The problem here is a mixed surface. One part is a strand face where tyrosine rings and a valine sit beside acidic side chains. Next to it runs a loop of small and polar residues with one tryptophan, and beyond that lies a helix end with an arginine and a serine. A binder has to satisfy greasy, charged and hydrogen-bonding neighbors at once. What should it place against each?

The target is a DRBM domain-containing protein from Sistotremastrum, and the binder is a 64-residue minibinder made of helices.

Target sequence: MADFKAVILGHTFVSSTQKPYVTQLTELAAQNRVTLEWAEVREGPEQTTIWYCYPIVNGQAWASYNQAGSSKKEAKEKSAAETVRMLRRSNGGK

Starting binder sequence: QEEEEERERIFKSFVQAYKVFKKANKRRPSKREAEKFVRTFVKQEFEDEEEREEFLRYVKRFLQ

Modelled complex:
Amino acid sequence: MADFKAVILGHTFVSSTQKPYVTQLTELAAQNRVTLEWAEVREGPEQTTIWYCYPIVNGQAWASYNQAGSSKKEAKEKSAAETVRMLRRSNGGK
Amino acid sequence: QEEEEERERIFKSFVQAYKVFKKANKRRPSKREAEKFVRTFVKQEFEDEEEREEFLRYVKRFLQ
């Protein structure tokens, strides 16, 4: 199986509302035969629901990229963006 | 002071992520599963091995 960290580092992501990071990561995973899933959990009282999300890559929880949102979609997108941002930061690019 | 605040921030992030892990898993994780989660988390959060071991010692009580 491909090393998805290396795949992400070699890819040029678009910082645009026109193409979500979730979509970009999903496409990249499929192209490289990486299984990308998401942990998605709702927390809090019914009226103040908070969603938490992080990627699961080839069965491994990438929980450092856990993010919160007011909706599942928002939390997932934040987590996808955080994953790309943190990996690129660690690689000495920033 | 700033170092203490950063450690607290990372710890809160870990606690929240572990909560999510437990709920997503639908059952209480075993001791081995919990340890694997923590080691994966610190590997992603820290690049320096000394910092990883320091964090592991810091969270040990939480995992008991």
């Amino acid at each position: 199986m491909a090393d998805f960290k290396a795949v992400i580092l070699g890819h040029t992501f678009v910082s645009s509302t026109q193409k979500p990071y979730v979509t970009q990561l999903t496409e990249l995973a499929a192209q490289n035969r990486v299984t990308l899933e998401w942990a998605e959990v709702r927390e809090g009282p019914e009226q103040t629901t908070i969603w938490y999300c992080y990627p699961i890559v080839n069965g491994q929880a990438w929980a450092s990229y856990n993010q919160a949102g007011s909706s599942k979609k928002e939390a997932k997108e934040k987590s996808a963006a955080e994953t790309v941002r943190m990996l690129r930061r660690s690689n000495g690019g920033k | 002071q700033e170092e203490e605040e950063e450690r607290e921030r990372i710890f809160k992030s870990f606690v929240q992520a572990y909560k999510v892990f437990k709920k997503a898993n639908k059952r209480r994780p075993s001791k081995r599963e919990a340890e694997k989660f923590v080691r994966t988390f610190v590997k992603q959060e820290f690049e320096d091995e000394e910092e990883r071991e320091e964090f592991l010692r810091y969270v040990k009580r939480f995992l008991q």

Structures and outcomes alike are computed by a prediction model, and no experiment has confirmed any of them.

Begin on the binder's second helix, where E45 hydrogen-bonds to the target's S64. Should E45->S be considered a gain-of-binding variant?

Yes, it is predicted to gain binding, and the substitution is carried forward. S45 still hydrogen-bonds to S64. The likely reason is that serine keeps this bond without setting a full negative charge beside a neutral partner.

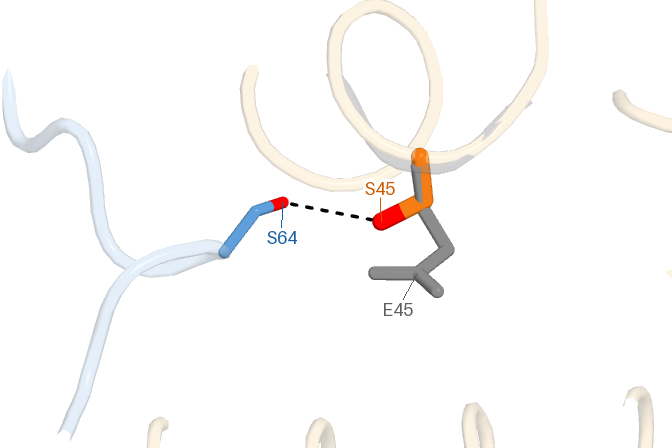
E45->S beside the target's S64, with the old side chain in gray, the new one in orange and the target in blue. Only one of the repeated predictions is pictured each time, with dashes for its possible hydrogen bonds; a bond that most other predictions lack is treated as absent in the text.

Is predicted binding to the target preserved, improved or reduced following F21->W + K23->R + F41->L + S45->N? On the first helix, F21 grazes the target's Y54, while K23 lies against V41 and forms a salt bridge with E43. On the second, F41 packs against A63 and S64 and bonds to S64 through its own backbone, and S45 holds its bond to S64.

Reduced, and by a large margin in the prediction, so none of the four is kept. The model no longer places the binder with confidence, which leaves no new contacts to read. Leucine lacks phenylalanine's aromatic ring, so F41->L may contribute, but four substitutions arrived together.

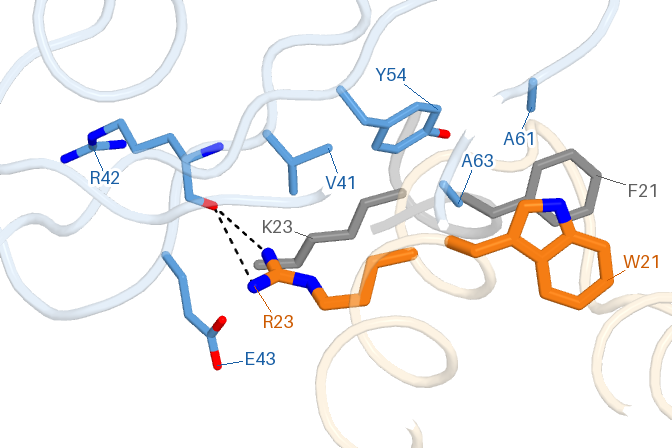
K23->R and F21->W, with the target's V41, R42, E43, Y54, A61 and A63.

Is it true, as a colleague thinks, that F41->W + S45->D is predicted to bind the target more poorly than the best design so far? Recall that F41 covers A63 and S64 and makes a backbone hydrogen bond to S64, which S45 also bonds.

Yes, the colleague is right as far as the model can tell, and the predicted loss is large. The best design so far stands. Again the binder has no reliable placement. Aspartate restores a negative charge where a neutral serine had served well, which may hurt, though the bulkier tryptophan could be equally to blame.

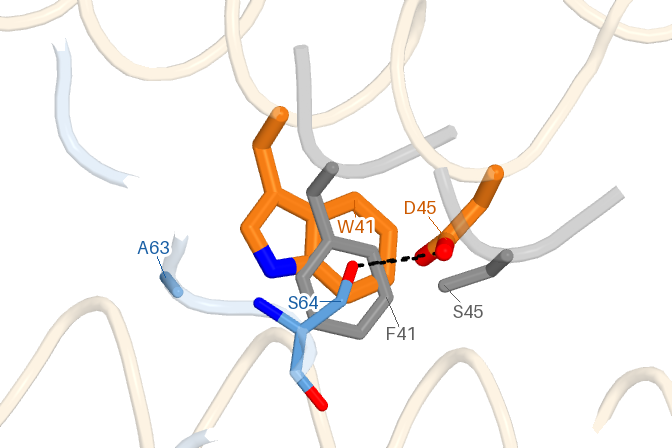
F41->W and S45->D beside the target's A63 and S64.

True or false: A17->Y + K23->Q + F41->M + E47->S would cost the binder some of its predicted binding to the target? A17, on the first helix, packs against the target's A63. K23 pairs with E43 and lies on V41, F41 covers A63 and S64, and E47, in the loop after the second helix, rests against S90.

True; much of the predicted binding is lost, and all four substitutions are dropped. The modelled interface dissolves into uncertainty. One plausible cause is that glutamine is uncharged and cannot keep the salt bridge to E43, but the variant does not separate that from the other three changes.

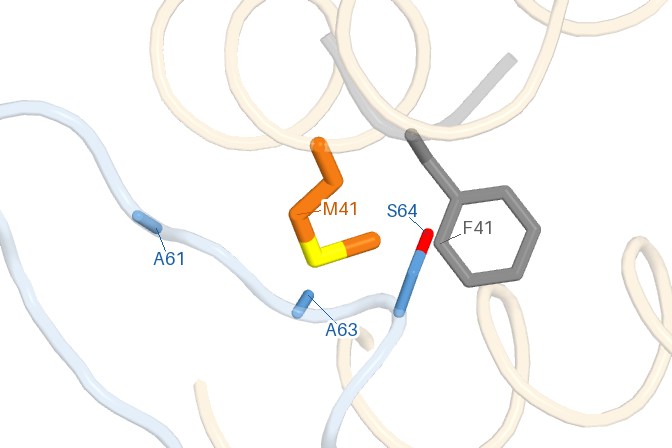
F41->M with the target's A61, A63 and S64.

What is the verdict on Q16->K + F37->M + Q44->P + E47->R? Q16 lies against the target's Y52 from the first helix. From the second, F37 packs on A61 and A63, and Q44 on W62 and Y65. E47 sits against S90.

Detrimental, strongly so by prediction, and nothing is carried forward. No trustworthy arrangement of the two proteins emerges. Proline has no side-chain amide, so it is a poor stand-in for glutamine at this polar loop, but that is only one candidate among four.

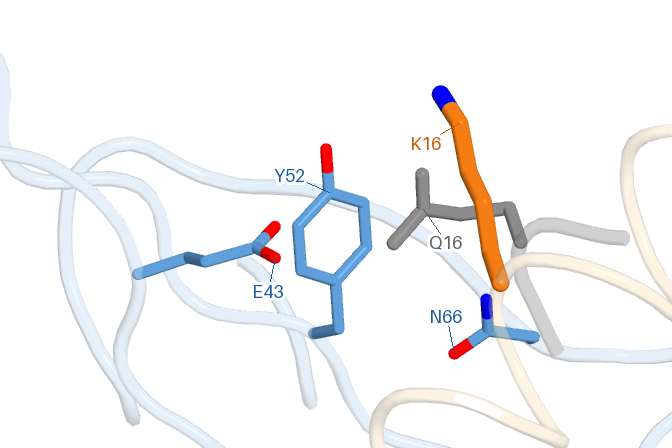
Q16->K laid onto the earlier design's pose, with the target's E43, Y52 and N66.

Should K12->R + T40->D be considered a gain-of-binding variant? K12, on the first helix, has no steady contact with the target. T40, on the second, packs against Q60 and hydrogen-bonds to it.

Yes, binding is predicted to improve, and both substitutions join the best design so far. D40 keeps the packing and the bond to Q60, while R12 still touches nothing steadily. The visible change is at unaltered Q44, whose side chain now hydrogen-bonds to the backbone of A61, A63 and S64. Those added bonds probably help, although the contacts do not show how either substitution brings them about.

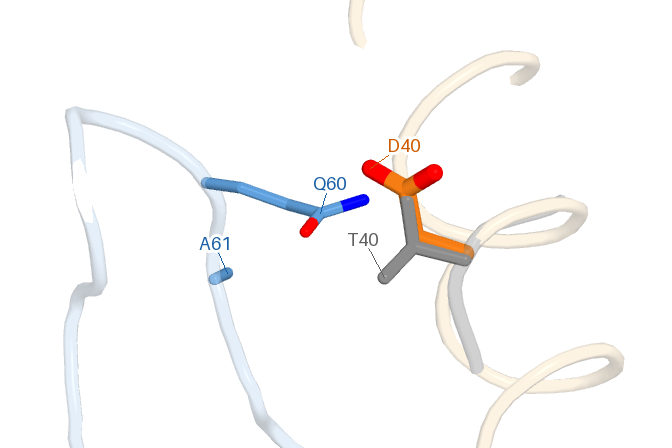
T40->D beside the target's Q60 and A61.

Is predicted binding preserved, improved or reduced following K19->H + K36->L + Q44->V + S45->Q? K19 only brushes the target's E43, and K36 only brushes Q60. Q44 does far more: it bonds to the backbone of A61, A63 and S64 and to the side chain of S64, and packs among W62, S64 and Y65. S45 adds its own bond to S64.

Reduced, with a large predicted loss, and the substitutions are set aside. The model cannot commit to a binding arrangement. Valine's side chain is nonpolar and cannot form any of glutamine's hydrogen bonds, which is a likely part of the damage.

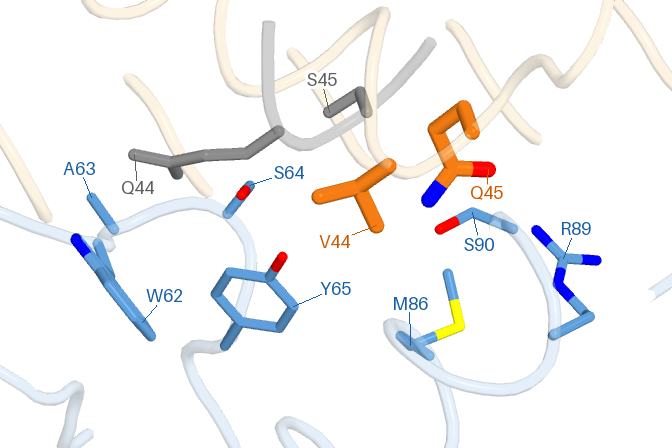
Q44->V and S45->Q, with the target's W62, A63, S64, Y65, M86, R89 and S90.

A colleague thinks that Q1->S + Q16->R + F21->Y + A24->T is predicted to bind more poorly than the best design so far. Is that so? Q1 touches nothing steadily, Q16 packs on the target's Y52, F21 grazes Y54, and A24 makes faint contact with A39 and V41.

No, the prediction is for stronger binding, and all four substitutions are adopted. R16 stays on Y52 and gains a hydrogen bond to N66, which the binder's S13 now bonds as well. Y21 still only grazes Y54, but T24 packs properly on A39. Threonine's larger side chain may account for that firmer contact; how much each change contributes is unresolved.

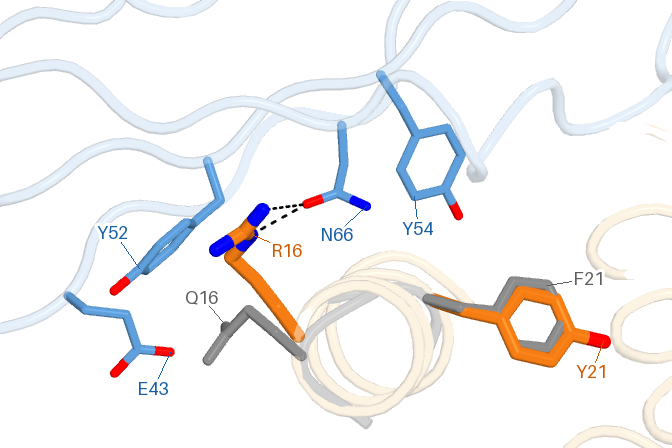
Q16->R and F21->Y, with the target's E43, Y52, Y54 and N66.

True or false: E3->S + R16->Q + N25->Q + A34->I would cost the binder some of its predicted binding? R16 is the only one of these at the interface, packing on the target's Y52 and bonding to N66. E3, N25 and A34 have no steady contact.

False; the model predicts a gain, and this set too is carried forward. Q16 still packs on Y52, yet its bond to N66 disappears, and so does the one from S13. The interface contacts therefore do not explain the improvement. They do suggest that those two bonds to N66 are not essential.

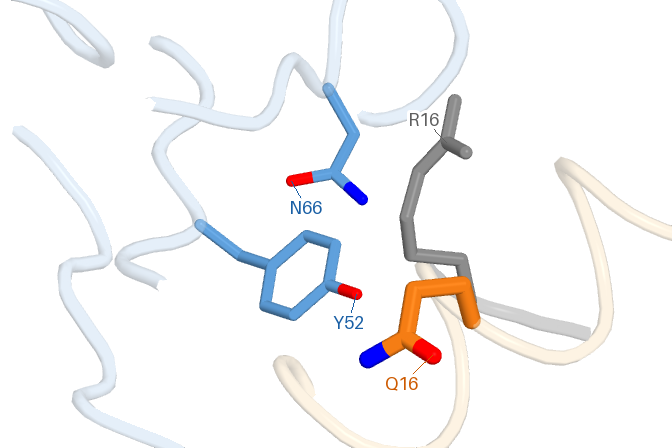
R16->Q beside the target's Y52 and N66.

What is the verdict on R32->K + K43->E + E47->S + E53->R? Only E47 meets the target, packing on S90 and hydrogen-bonding to it. R32 and K43, on the second helix, and E53, on the third, make no steady contact.

Neutral: predicted binding is about the same, so the best design so far is left as it was. S47 loses both the packing and the bond to S90. Serine's shorter side chain probably falls short of the contact, and the absence of a clear penalty suggests that this contact contributes little, unless another change offsets its loss.

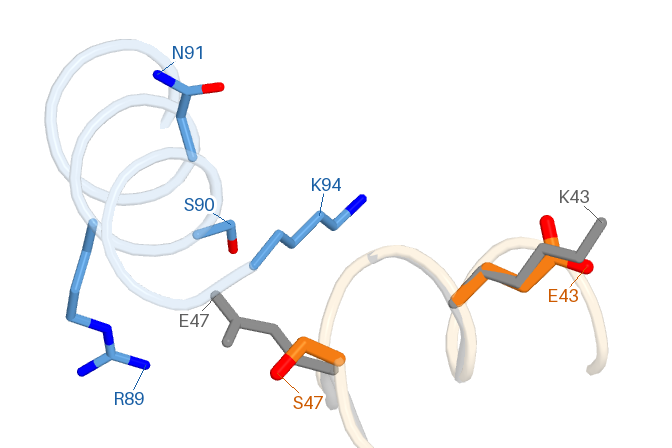
E47->S and K43->E, with the target's R89, S90, N91 and K94.

Should S45->G, a single substitution, be considered a gain-of-binding variant? S45 hydrogen-bonds to the target's S64, close to where F41 and Q44 also bond that residue.

No, it is predicted to lose binding, plainly if not drastically, and serine stays. G45 retains only a faint touch on S64. The backbone bond from F41 and the side-chain bond from Q44 to S64 go as well. Glycine has no side chain to hydrogen-bond, and because nothing else changed, the predicted loss belongs to this substitution.

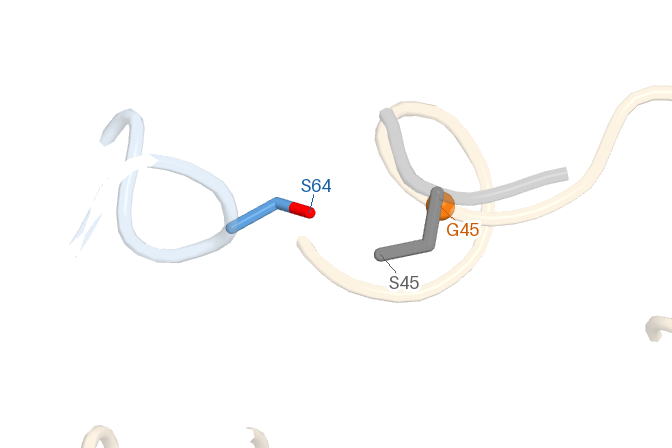
S45->G beside the target's S64.

Is predicted binding preserved, improved or reduced following V20->I + D40->T + Q44->V + E47->Y? V20, on the first helix, nestles among the target's V41, Y52 and Y54. D40 packs on and bonds to Q60, Q44 holds the loop from A61 to Y65, and E47 contacts S90.

Reduced, by a wide predicted margin, and the set is rejected. The binder settles in a different pose. I20 now lies against I50, A68, G69 and S70; T40 contacts E43 and Y52 and bonds to E43; V44 packs on V41 and Y52; and Y47 packs on A61 and bonds to its backbone. Nonpolar V44 cannot replace glutamine's bonds to the loop, which may have helped loosen the original arrangement.

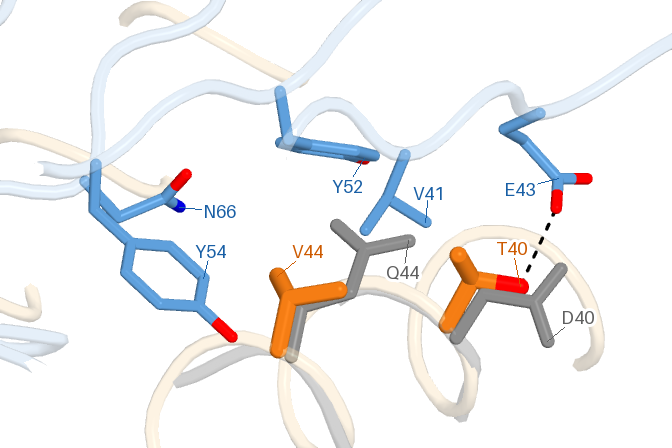
Q44->V and D40->T, with the old binder laid onto the new pose and the target's V41, E43, Y52, Y54 and N66.

Would you agree with a colleague that Q16->L + K23->H + T24->M + D40->T is predicted to bind more poorly than the best design so far? Q16 packs on the target's Y52, K23 on V41 with its salt bridge to E43, T24 on A39, and D40 on Q60 with a hydrogen bond.

Yes, the colleague's view matches the prediction, and the modelled loss is large; the four substitutions are discarded. L16 keeps Y52, M24 covers both A39 and V41, and T40 keeps its packing and bond at Q60. However, H23 retains V41 without the salt bridge, and Q44 loses its bonds to the backbone of A61, A63 and S64. Histidine is mostly uncharged near neutral pH, a likely reason for the lost pairing with E43.

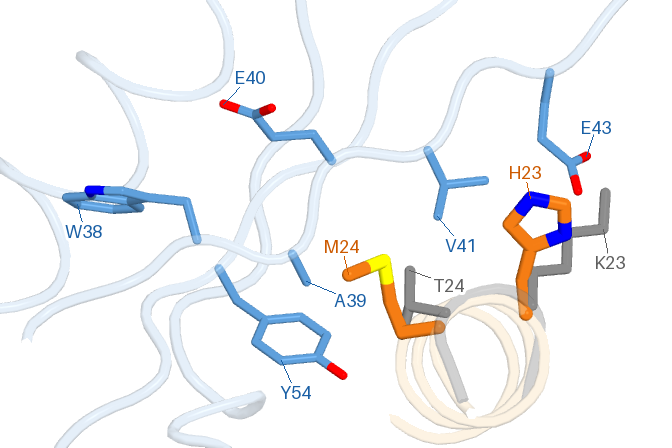
T24->M and K23->H, with the target's W38, A39, E40, V41, E43 and Y54.

True or false: Q16->W + V20->T + D40->T + E47->Y would cost the binder some of its predicted binding? The old residues contact Y52 (Q16), V41, Y52 and Y54 (V20), Q60 (D40) and S90 (E47) on the target.

True; a great deal of binding is predicted to be lost, and the previous design is retained. W16 spreads over E43 and Y52, but T20 lets go of Y52. T40 holds Q60 as before, while Y47 packs on S90 without the hydrogen bond. Q44 once more loses its three backbone partners. Threonine is more polar than valine, so it probably suits the tyrosine-lined patch less well, though it is not the only suspect.

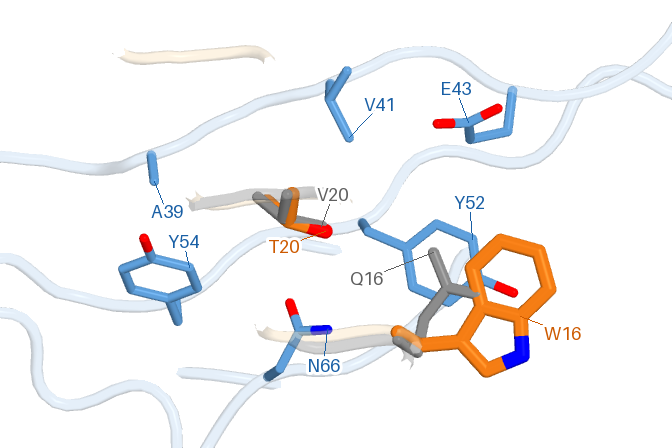
V20->T and Q16->W, with the target's A39, V41, E43, Y52, Y54 and N66.

What is the verdict on S13->A + Q16->M + V20->F + F37->M? S13 just reaches the target's S64, Q16 packs on Y52, V20 sits among V41, Y52 and Y54, and F37 lies on A61 and A63.

Detrimental, and severely so in the prediction; none of it is kept. The binder's position can no longer be modelled reliably. Phenylalanine is much larger than valine, so V20->F may crowd a site that valine already fills, but the combined variant cannot prove it.

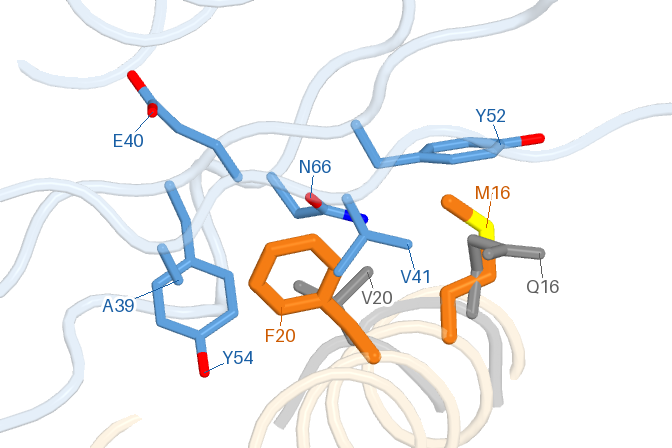
V20->F and Q16->M laid onto the earlier design's pose, with the target's A39, E40, V41, Y52, Y54 and N66.

Should A17->G + Y21->F + Q25->E + E47->S be considered a gain-of-binding variant? A17 packs on the target's A63 and N66, Y21 grazes Y54, Q25 touches nothing steadily, and E47 contacts S90.

No, predicted binding falls, plainly rather than drastically, and the best design so far is unchanged. G17 makes only faint contact with Y54, A63 and N66. F21 grazes Y54 as before, and S47 leaves S90. S13 gains bonds to N66 through both backbone and side chain, but they do not rescue the variant. Glycine's missing side chain is a reasonable suspect, since E47->S also appeared in a set with no clear penalty.

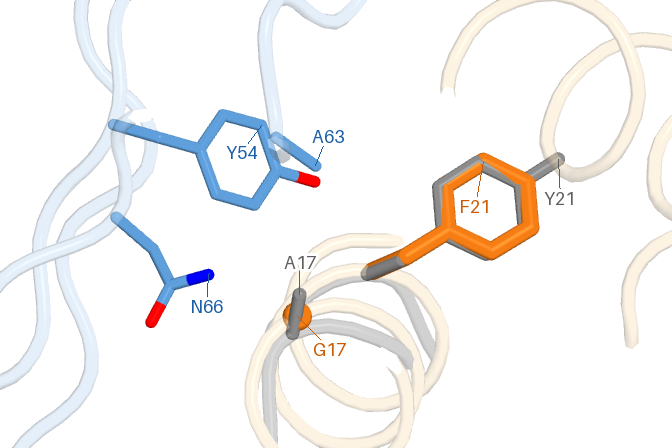
A17->G and Y21->F, with the target's Y54, A63 and N66.

Is predicted binding preserved, improved or reduced following Q16->K + R28->K + E51->D + E54->R? Q16 packs on the target's Y52, while the other three, in a loop and on the third helix, have no steady contact.

Preserved: the prediction is about level, so the substitutions are not adopted. K16 touches Y52 and N66 only lightly, and the other three still make no steady contact. Lysine, like glutamine, is long and polar, which may be why the position accepts it.

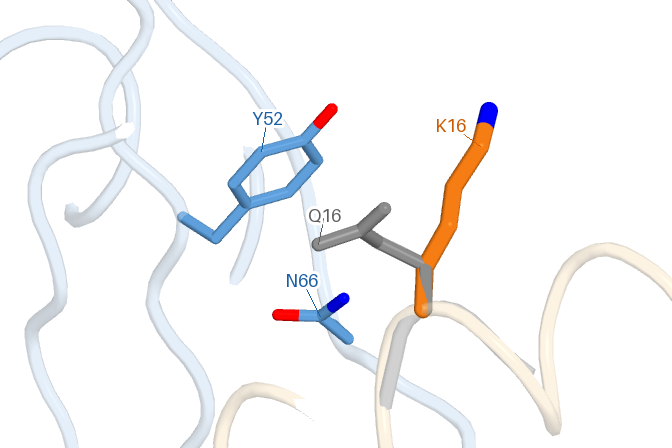
Q16->K beside the target's Y52 and N66.

A colleague suspects that A17->N + K23->N + D40->T + Q44->Y is predicted to bind more poorly than the best design so far. What is your opinion? At stake are A17 on the target's A63 and N66, K23 with V41 and E43, D40 with Q60, and Q44 with its network from A61 to Y65.

The colleague is right, according to the model: the predicted loss is large, and all four substitutions are refused. No dependable pose survives. Asparagine carries no positive charge to pair with E43, a likely contributor, but losses at the other three positions cannot be excluded.

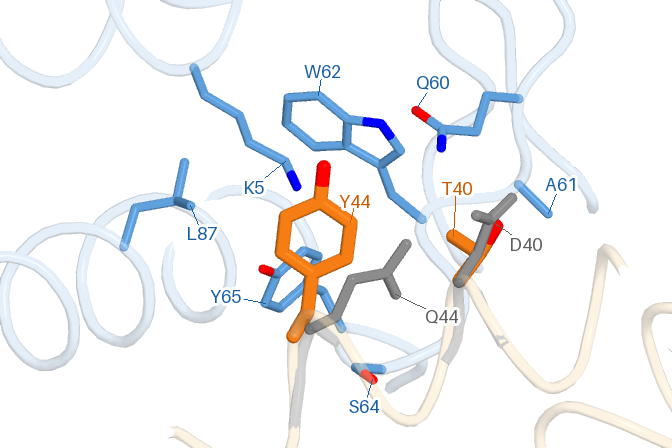
Q44->Y and D40->T laid onto the earlier design's pose, with the target's K5, Q60, A61, W62, S64, Y65 and L87.

True or false: T24->A + K36->E + D40->N + Q44->M would cost the binder some of its predicted binding? T24 packs on the target's A39, K36 brushes Q60, D40 packs on and bonds to Q60, and Q44 anchors the loop.

True, and the predicted cost is large, so the set is turned down. A24 slips back to faint contact with A39 and V41, E36 has no steady contact, and N40 only skims Q60 and A61. M44 still packs on W62 and Y65, but every hydrogen bond from this position is gone. Methionine offers bulk without glutamine's polar amide, which probably matters here.

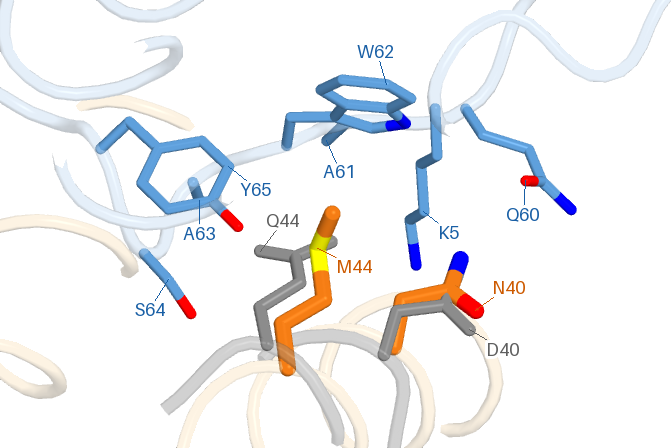
Q44->M and D40->N, with the target's K5, Q60, A61, W62, A63, S64 and Y65.

Which design comes out on top? It is the one completed by E3->S + R16->Q + N25->Q + A34->I, on top of E45->S, K12->R + T40->D, and the Q1->S, F21->Y and A24->T substitutions. It is predicted to bind far better than the starting design, with a confident modelled interface.

Final binder sequence: SESEEERERIFRSFVQAYKVYKKTQKRRPSKREIEKFVRDFVKQSFEDEEEREEFLRYVKRFLQ

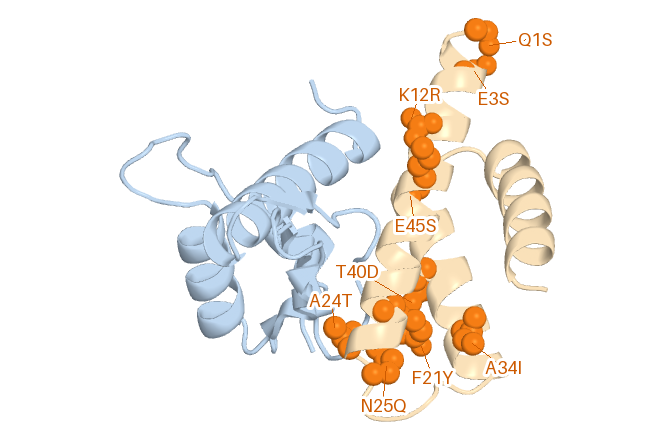
The whole final complex, with the target in pale blue, the binder in pale orange and the side chains that differ from the start as orange spheres.

So what does this target want from a binder? The predictions favor a polar anchor for the loop. Q44 reaches the backbone of A61, A63 and S64 while packing on W62 and Y65, and every set that replaced it, with proline, valine, tyrosine or methionine, fell far behind. Beside it, position 45 favors a small hydroxyl: serine beat glutamate, and glycine lost, each as a lone change. Position 40 leans toward aspartate. Q44's backbone bonds appeared in the set that brought aspartate in, and vanished in two sets that put threonine back, though always in company with other changes.

On the strand face, K23 pairs with E43. Losing its positive charge is best avoided, although arginine also failed within a larger set, so charge alone may not be enough. V20 seems to suit V41, Y52 and Y54, with isoleucine, threonine and phenylalanine all in losing sets. Position 17 seems to favor small alanine, and threonine at 24 gives firmer contact with A39. Phenylalanine at 37 and 41 looks worth keeping against A61, A63 and S64, though no variant tested either alone.

Other places appear more forgiving. Position 16 accepts glutamine, arginine or lysine in some sets, while leucine, methionine and tryptophan appeared only in losing ones. E47's contact with S90 seems dispensable. The substitutions away from the interface, at 1, 3, 12, 25 and 34, came along with gains that the contacts cannot assign to them. What the predictions favor avoiding, above all, is trading the loop's hydrogen-bonding partners for greasy bulk.